# Designing a nanobody against an L7Ae family protein

The target is a ribosomal L7Ae/L30e/S12e/Gadd45 family protein from Eubacteriales.

Target sequence: MQKNKLLSMLGIAKRAGALSMGHDAAVNSLFSKKAEAIVLACDVSQRAERDMRILAEKHGSGVCVFRADITMEEIFLACGYKAGILAVCNPEFSKKIISLINE

Its site includes a polar helix face (Gln46, Glu49, Arg50, Arg53), a strand from Cys64 to Arg67, loop residues Met1, Ala68 and Asp69, and a second helix bearing Ile98, Ile101 and Asn102.

Starting nanobody: QVQLQESGGGLVQAGDSLRLSCTTSGSISRFATLGWFRQAPGEEREFGASISWFGSTYYADSVKGRFTISRDNAKNTVYLQMNSLKAEDTAVYYCAASYAYSPSIEKYVAYWGQGTQVTVSS

Predicted complex (target, then binder):
């Protein structure tokens, strides 16, 4: 994982309006078919993680759920908003974010 | 950088058991999924088994009921217990770590091990 580049890209995606942050925003993005990927902070609760996996499977055909090695505090510092659940709502940002997670 | 190191491969007879181990250079708690893939000569690498961070396990149909995946978080190790081995199980076995909860999708593997050879003679 390219952690610093990932956090920087999340900040850029947030400013570009391509990042839905928090449980309700991510759920809305799945139902509206805007979510391309779900990213979970490594310190989310087991319940939050399970709920998002189930919802993405049921309503987000083809949406993959990632557990990134980033904390909610690190997300806050990069994006200006603290959340453990992120939906990436843009195909090009999604490809780049997934690449940075897996590099 | 995370390094994965497999051990426990070797030459065995059909019907035998082997236990593979994969040790990580860091905490395995940082991954969503840990697993094993295998590649037989002349074939593409295929999914074998995986275990999620919260303990869910998944198996390819070809190994279900014979192979068991497990992990020991304190030792940063994932295991593959292989029972009732067949000649068809001959392959290089690769440990894999992923940040994705899609354990059978090779394209989301973040780190691969070097591989360990398992050879099952009839």
């Amino acid at each position: 994982m390219q952690k610093n580049k990932l956090l920087s890209m999340l900040g850029i995606a947030k400013r570009a309006g391509a990042l839905s942050m928090g449980h309700d925003a991510a759920v809305n993005s799945l139902f509206s078919k805007k979510a391309e990927a779900i990213v979970l902070a490594c310190d989310v609760s087991q319940r939050a993680e399970r709920d998002m996996r189930i919802l993405a499977e049921k309503h987000g055909s083809g949406v993959c759920v990632f557990r990134a090695d980033i904390t909610m505090e690190e997300i806050f510092l990069a994006c200006g908003y603290k959340a453990g659940i992120l939906a990436v709502c843009n195909p090009e940002f999604s490809k780049k974010i997934i690449s940075l997670i897996n590099e | 950088q995370v390094q994965l190191q497999e051990s426990g491969g070797g030459l065995v007879q059909a019907g035998d058991s082997l236990r593979l181990s994969c040790t990580t250079s860091g905490s395995i708690s940082r991954f969503a999924t840990l697993g094993w893939f295998r590649q037989a000569p002349g074939e593409e690498r295929e999914f074998g088994a995986s275990i999620s961070w919260f303990g869910s396990t998944y198996y390819a149909d070809s190994v279900k009921g014979r192979f068991t995946i497990s992990r020991d978080n304190a030792k940063n190790t994932v295991y593959l217990q292989m029972n009732s081995l067949k000649a068809e199980d001959t392959a290089v076995y690769y440990c894999a770590a992923s940040y994705a909860y899609s354990p059978s999708i090779e394209k989301y593997v973040a780190y691969w091990g070097q591989g360990t050879q398992v050879t099952v003679s009839s």

Numbering is sequential along each chain, with no antibody scheme. Each step mutates the current lead, the best binder so far. All structures and outcomes here come from computation rather than experiment.

## Step 1: Y101H and K107H

In CDR3, Tyr101 hydrogen-bonds to target Glu49 and the Val65 backbone, and lies against Arg53 and Arg67. Binder Lys107 grazes target Asn102. How do two histidines fare?

Result: They come out far behind in the prediction. His101 keeps both hydrogen bonds but loses target Arg67, so the smaller ring may fill the site less well.

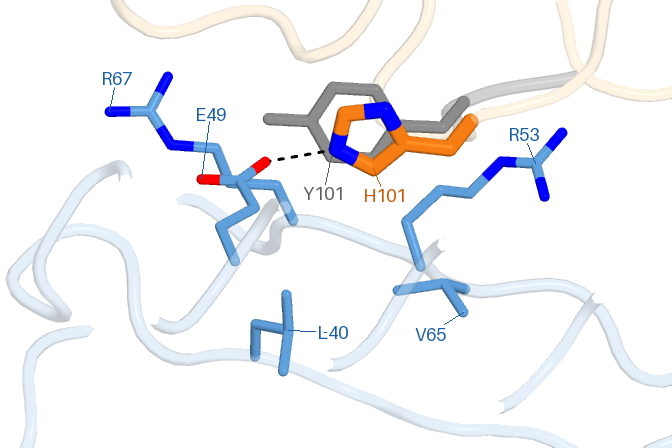
Y101H beside target Glu49, Arg53, Val65 and Arg67, with the old side chain gray, the new one orange and target residues blue. In every panel, a dashed line is a polar contact in that particular model; a bond that most other predictions lack is treated as absent in the text.

## Step 2: F54L and S56D

In CDR2, Phe54 rests on target Gln46 and Glu49, while Ser56 has no lasting contact. What do leucine and aspartate do?

Result: They are predicted to boost binding, and this becomes the current lead. Leu54 additionally reaches target Arg50, and Asp56 forms a salt bridge with target Arg53. Better fit and complementary charge may both contribute.

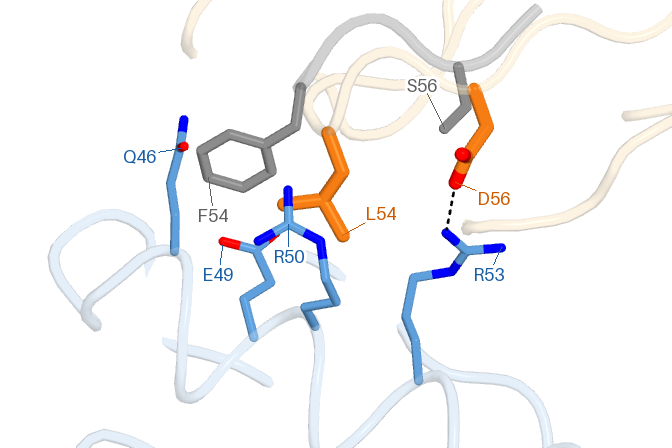
F54L and S56D with target Gln46, Glu49, Arg50 and Arg53.

## Step 3: R30H and L54E

Arg30 in CDR1 forms a salt bridge with target Asp69, and Leu54 touches target Gln46, Glu49 and Arg50. Do histidine and glutamate suit these places?

Result: The pair is expected to hurt greatly. His30 trades the salt bridge for a hydrogen bond. Glu54 pairs with target Arg53 but sits near Glu49, which probably repels it.

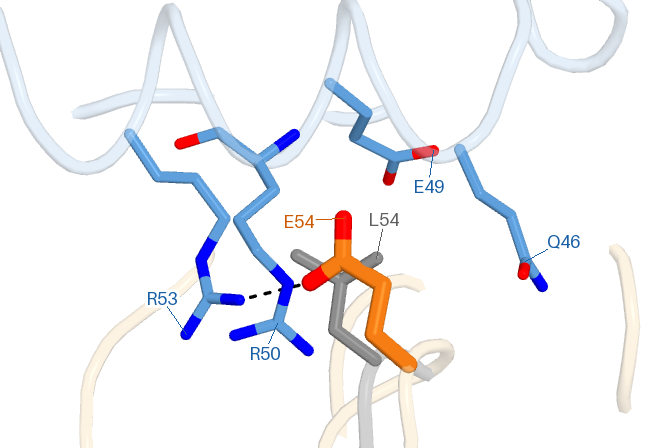
L54E with target Glu49, Arg50 and Arg53.

## Step 4: R30S and L54F

What if Arg30, the partner of target Asp69, becomes serine while Leu54, against the polar helix, reverts to phenylalanine?

Result: Predicted binding diminishes sharply. Ser30 only brushes target Asp69, Phe54 misses target Arg50, and binder Tyr58 loses a hydrogen bond to target Arg53. The missing salt bridge is a plausible cost, shared with step 3.

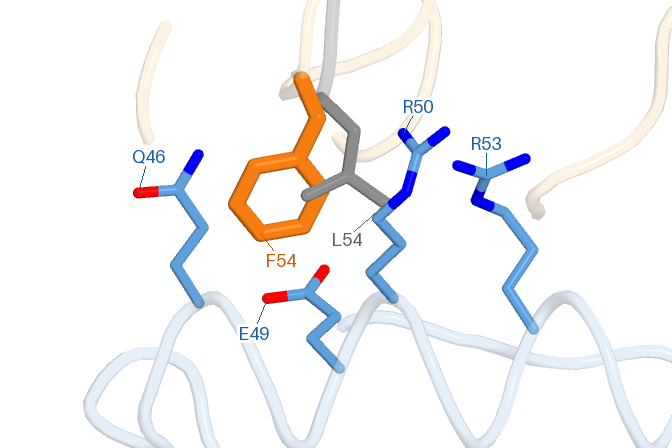
L54F with target Gln46, Glu49 and Arg50.

## Step 5: A100W and V109E

In CDR3, Ala100 sits against target Phe66, and Val109 skims target Asn102. What follows from tryptophan and glutamate here?

Result: The variant falls far behind in the prediction. It cannot be placed reliably on the target, so its contacts are unknown. Tryptophan may be too bulky beside the strand.

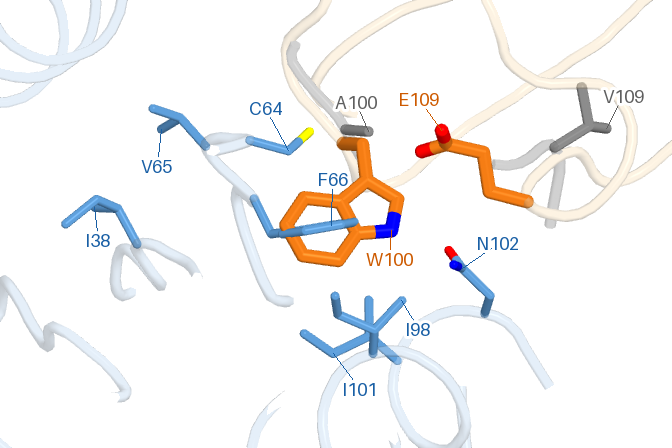
A100W and V109E laid onto the earlier design's pose, near target Phe66 and Asn102.

## Step 6: S102P and I105L

Neither Ser102 nor Ile105 in CDR3 touches the target consistently. Do proline and leucine matter there?

Result: They are expected to help, and both join the current lead. Neither makes a steady contact, but binder Trp53 gains a hydrogen bond to target Glu49 and Ser104 meets target Cys64, while binder Tyr58 and Ala110 lose contacts. The effect seems indirect, perhaps through proline restricting the loop's shape.

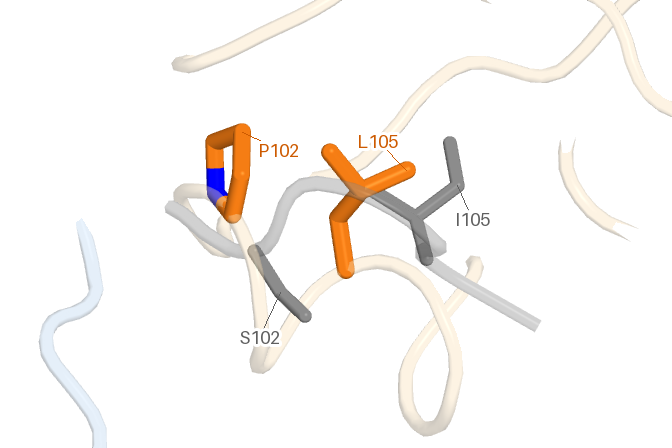
S102P and I105L, with no target residue close enough to draw.

## Step 7: L54M and A100M

Leu54 lies along the target's polar helix, and Ala100 meets target Phe66. Can flexible methionine serve at both?

Result: Binding is predicted to diminish greatly. The modelled complex is too uncertain to read, though crowding at binder position 100 would also fit step 5.

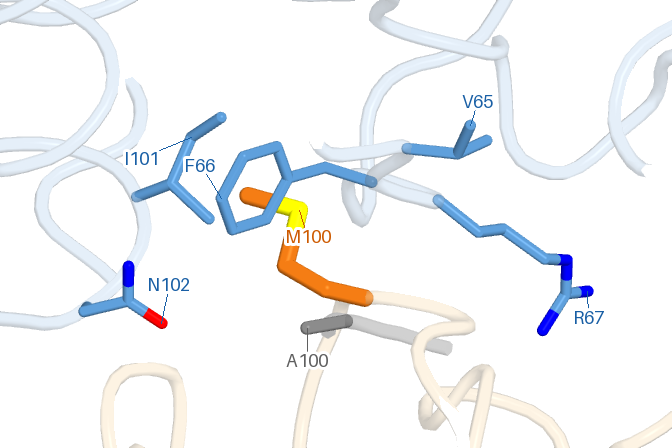
A100M laid onto the earlier design's pose, near target Phe66 and Ile101.

## Step 8: A110I and Y111L

Late in CDR3, Ala110 now just grazes target Asn102, and Tyr111 hydrogen-bonds to the backbone of target Met1. What do branched hydrophobic residues change?

Result: The prediction is about level, and the current lead stays. Ile110 settles against target Asn102, while Leu111 loses the hydrogen bond. Gains and losses, here and elsewhere, may cancel.

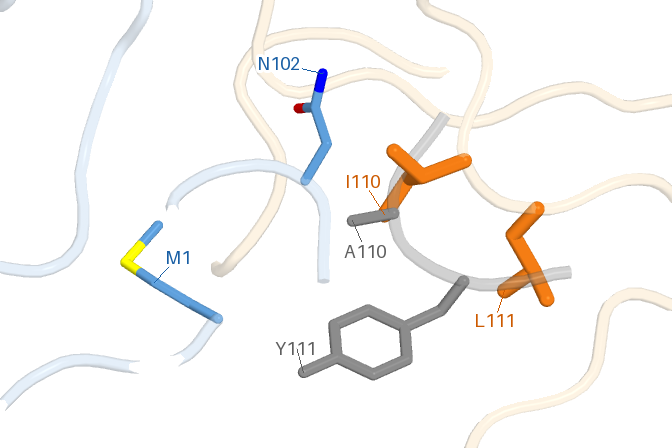
A110I and Y111L with target Met1 and Asn102.

## Step 9: S29E and W53H

Ser29 in CDR1 hydrogen-bonds through its backbone to target Arg67. Trp53 in CDR2 touches that arginine and hydrogen-bonds to target Glu49. How do glutamate and histidine compare?

Result: They come out ahead in the prediction and enter the current lead. Glu29 keeps the backbone bond, and His53 hydrogen-bonds to both target Glu49 and Arg67. Histidine's ability to donate and accept at once may explain the gain, though Glu29's charge could also contribute.

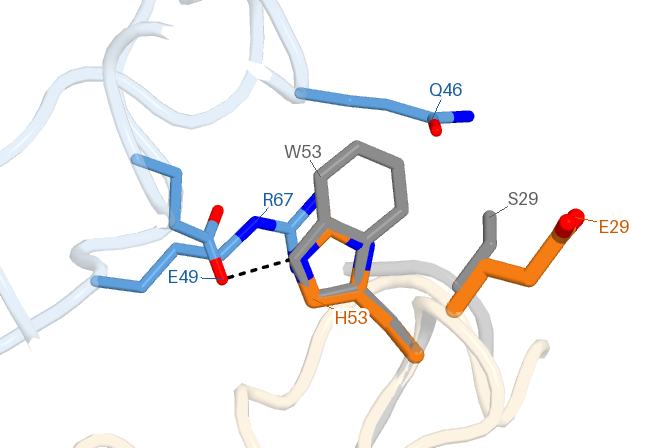
W53H and S29E with target Gln46, Glu49 and Arg67.

## Step 10: H53W and Y99R

Binder His53 links target Glu49 and Arg67. Tyr99 in CDR3 nestles against target Met1, Arg67 and Ile101, and pairs backbones with Arg67. What happens with tryptophan and arginine?

Result: The change is expected to hurt. Trp53 lacks the hydrogen bond to target Arg67, and Arg99 keeps only its backbone bond and contact with target Ile101. Either loss could be responsible.

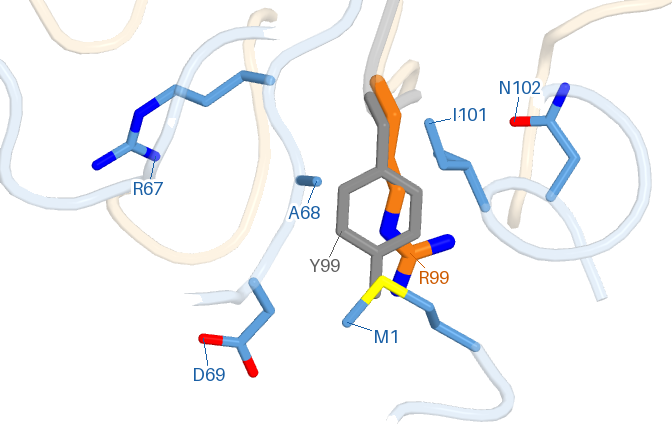
Y99R with target Met1, Arg67 and Ile101.

## Step 11: Y99K and Y108D

Tyr99 touches target Met1, Arg67 and Ile101, while Tyr108, also in CDR3, covers target Cys64, Phe66 and Ile98. Can charged residues replace these rings?

Result: This design lands far behind in the prediction. Lys99 gains a salt bridge to target Asp69 but loses packing, and Asp108 nearly leaves its hydrophobic patch. One new charge pair apparently cannot make up for two aromatic surfaces.

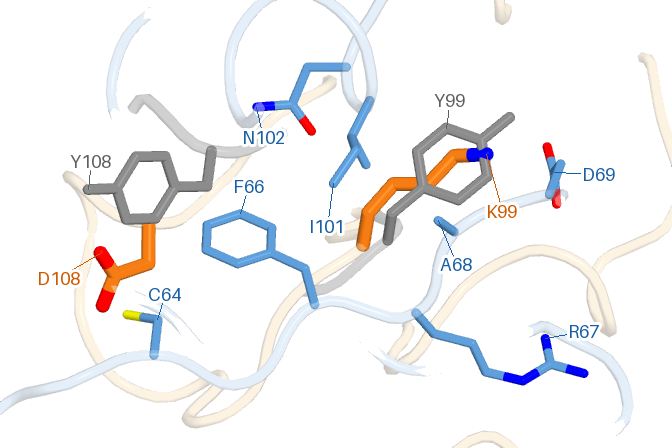
Y99K and Y108D with target Cys64, Phe66, Arg67 and Asp69.

## Step 12: Y99E and Y111I

Both tyrosines engage target Met1, Tyr99 by packing and Tyr111 by a hydrogen bond. What do glutamate and isoleucine bring?

Result: They are predicted to diminish binding steeply. Neither holds target Met1, Glu99 stops packing against target Arg67, and binder Arg30 loses its salt bridge. Since step 8 tolerates replacing Tyr111, Glu99 is the likelier cause.

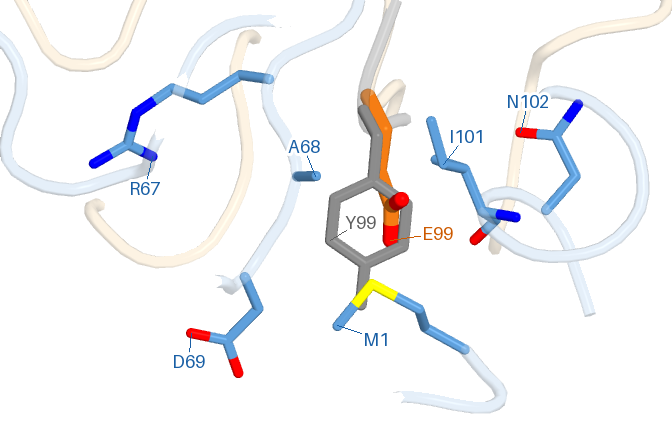
Y99E with target Met1, Arg67 and Asp69.

## Step 13: Y99K and Y101I

Binder Tyr99 and Tyr101 lie on the target strand, pairing backbones with its Arg67 and Val65. How do lysine and isoleucine perform?

Result: They are expected to hurt badly. Those backbone bonds survive, but Lys99 loses packing, binder Ile101 cannot hydrogen-bond to target Glu49, and salt bridges to target Asp69 and Arg53 break. Backbone pairing alone seems insufficient.

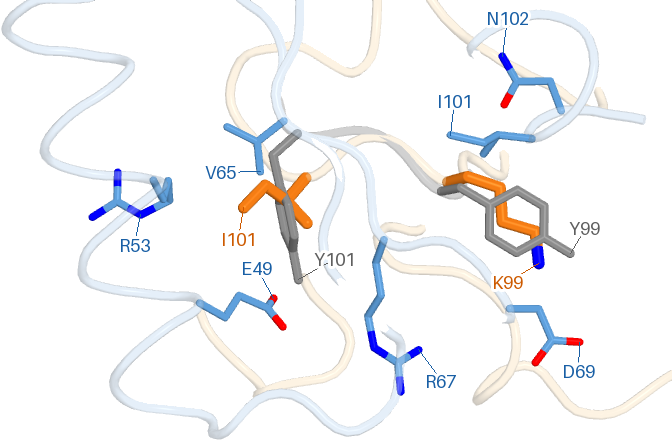
Y99K and Y101I with target Glu49, Val65 and Arg67.

## Step 14: R30G and S52Q

Arg30 pairs with target Asp69, whereas Ser52 in CDR2 has no stable partner. What comes of glycine and glutamine?

Result: The variant comes out behind in the prediction. Gln52 gains a hydrogen bond to target Arg53 as binder Tyr58 loses one, probably leaving the lost Arg30 salt bridge uncompensated.

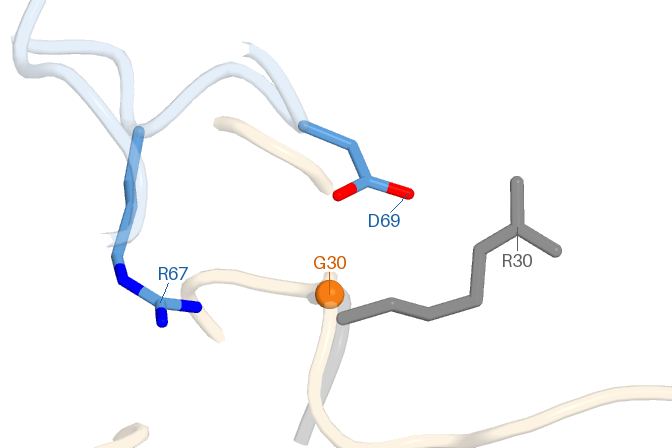
R30G with target Arg67 and Asp69.

## Step 15: Y101V and L105Y

Tyr101 hydrogen-bonds to target Glu49, and Leu105 lightly touches target Cys64. What if the first becomes valine and the second tyrosine?

Result: Predicted binding diminishes. Val101 no longer reaches target Glu49, Tyr105 finds no steady partner, and binder Asp56 and Tyr58 lose their bonds to target Arg53. Valine is probably too short to span strand and helix fully.

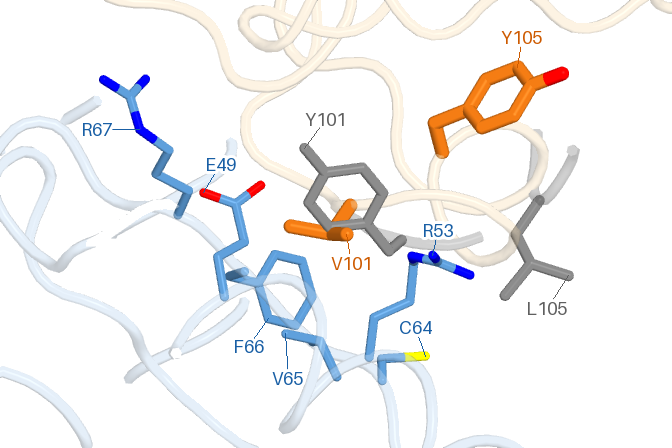
Y101V and L105Y with target Glu49, Arg53, Cys64 and Val65.

## Step 16: Y99R and P102L

Tyr99 contacts target Met1, Arg67 and Ile101, while binder Pro102 skims target Cys64. Where do arginine and leucine leave the design?

Result: It ends up behind in the prediction. Arg99 stops packing against target Arg67, Leu102 adds no contact, and binder Phe31 and His53 each lose a hydrogen bond. Repulsion between the arginines or a looser loop could be at work.

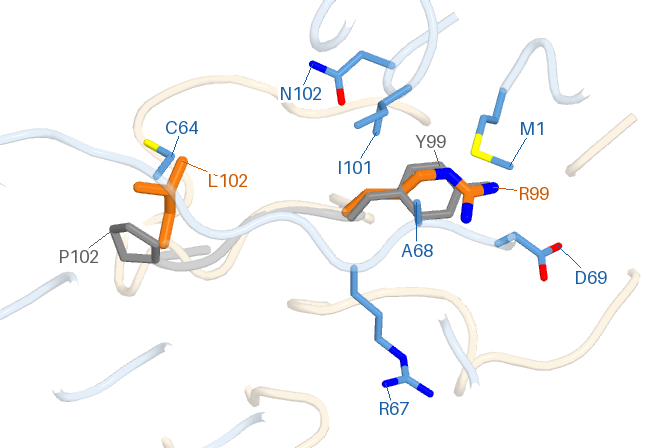
Y99R and P102L with target Met1, Cys64 and Arg67.

## Step 17: D56S and Y99L

Asp56 now forms salt bridges with target Arg50 and Arg53, and Tyr99 rests on target Met1, Arg67 and Ile101. What is the effect of serine and leucine?

Result: Together they are expected to hurt greatly. Both salt bridges vanish, and Leu99's side chain retains only target Ile101. Lost charge pairing and reduced packing probably add up.

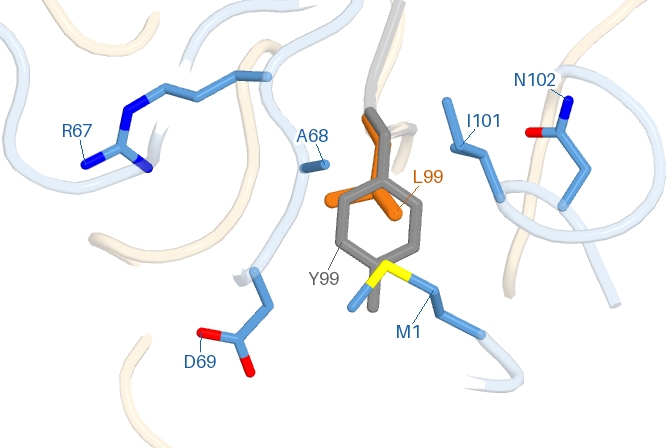
Y99L with target Met1, Arg67 and Ile101.

## Step 18: Y99F and A100I

Tyr99 lies against target Met1, Arg67 and Ile101, and its neighbor Ala100 against target Phe66. How do phenylalanine and isoleucine fit?

Result: The prediction puts them far behind. Phe99 loses target Met1, and Ile100 reaches target Cys64 while binder Tyr108 loses that contact. The missing hydroxyl, added bulk or both may be responsible.

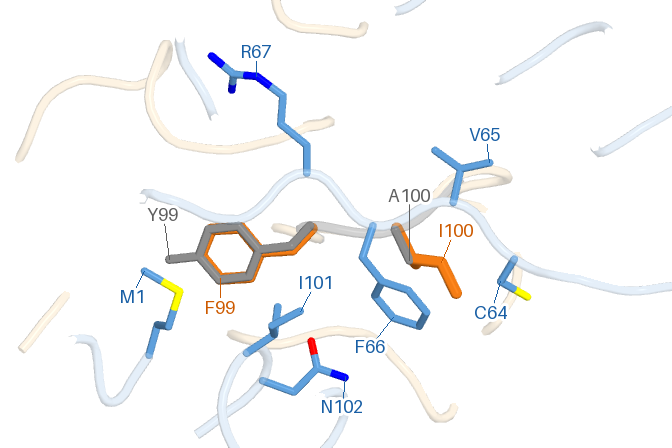
Y99F and A100I with target Met1, Cys64, Phe66 and Arg67.

## Step 19: A100R and Y101A

Ala100 faces target Phe66, and Tyr101 spans target Glu49, Arg53 and Val65. What happens with arginine and alanine?

Result: Binding is predicted to diminish sharply, and no trustworthy arrangement emerges. Contacts therefore offer no explanation, though a long charged residue beside target Phe66 and a missing ring are both plausible costs.

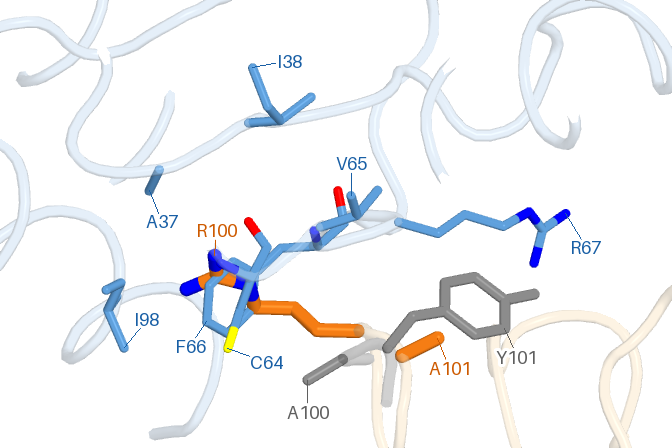
Y101A and A100R laid onto the earlier design's pose, near target Val65, Phe66 and Arg67.

## The final design: S29E, W53H, F54L, S56D, S102P and I105L

The best design is the lead from step 9, which also carries the mutations of steps 2 and 6. It comes out far ahead of the start in the prediction, with a confidently modelled interface.

Final sequence: QVQLQESGGGLVQAGDSLRLSCTTSGSIERFATLGWFRQAPGEEREFGASISHLGDTYYADSVKGRFTISRDNAKNTVYLQMNSLKAEDTAVYYCAASYAYPPSLEKYVAYWGQGTQVTVSS

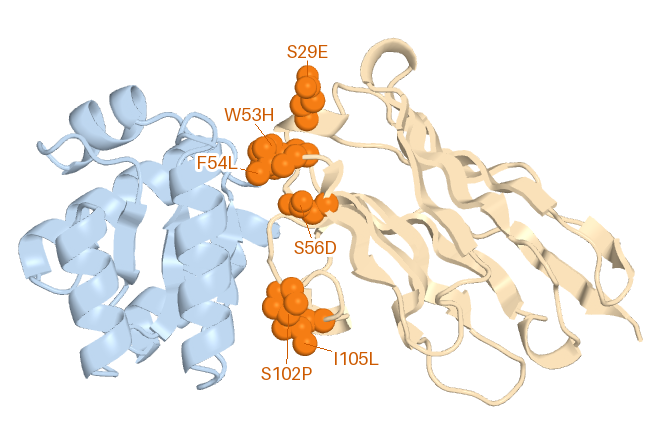
The whole final complex, with the target pale blue, the binder pale orange and side chains that differ from the start as orange spheres.

## What this target wants

Because mutations come in pairs, preferences at single positions are inferences. Along the target strand, the predictions favor binder Tyr99 and Tyr101, which combine backbone pairing with broad aromatic packing, and a small Ala100 between them. Binder Tyr108 covers the hydrophobic patch around target Phe66. The binder's Pro102 and Leu105 may support this loop indirectly, while positions 110 and 111 appear more tolerant.

Around that core, the predictions favor complementary polar groups: Arg30 for target Asp69, Asp56 for target Arg50 and Arg53, and His53, introduced with Glu29, between target Glu49 and Arg67. Uncharged Leu54 suits the target's helix face.

The predictions argue against enlarging binder position 100, replacing the core tyrosines, giving up the salt bridges, or putting an acid at position 54 beside target Glu49.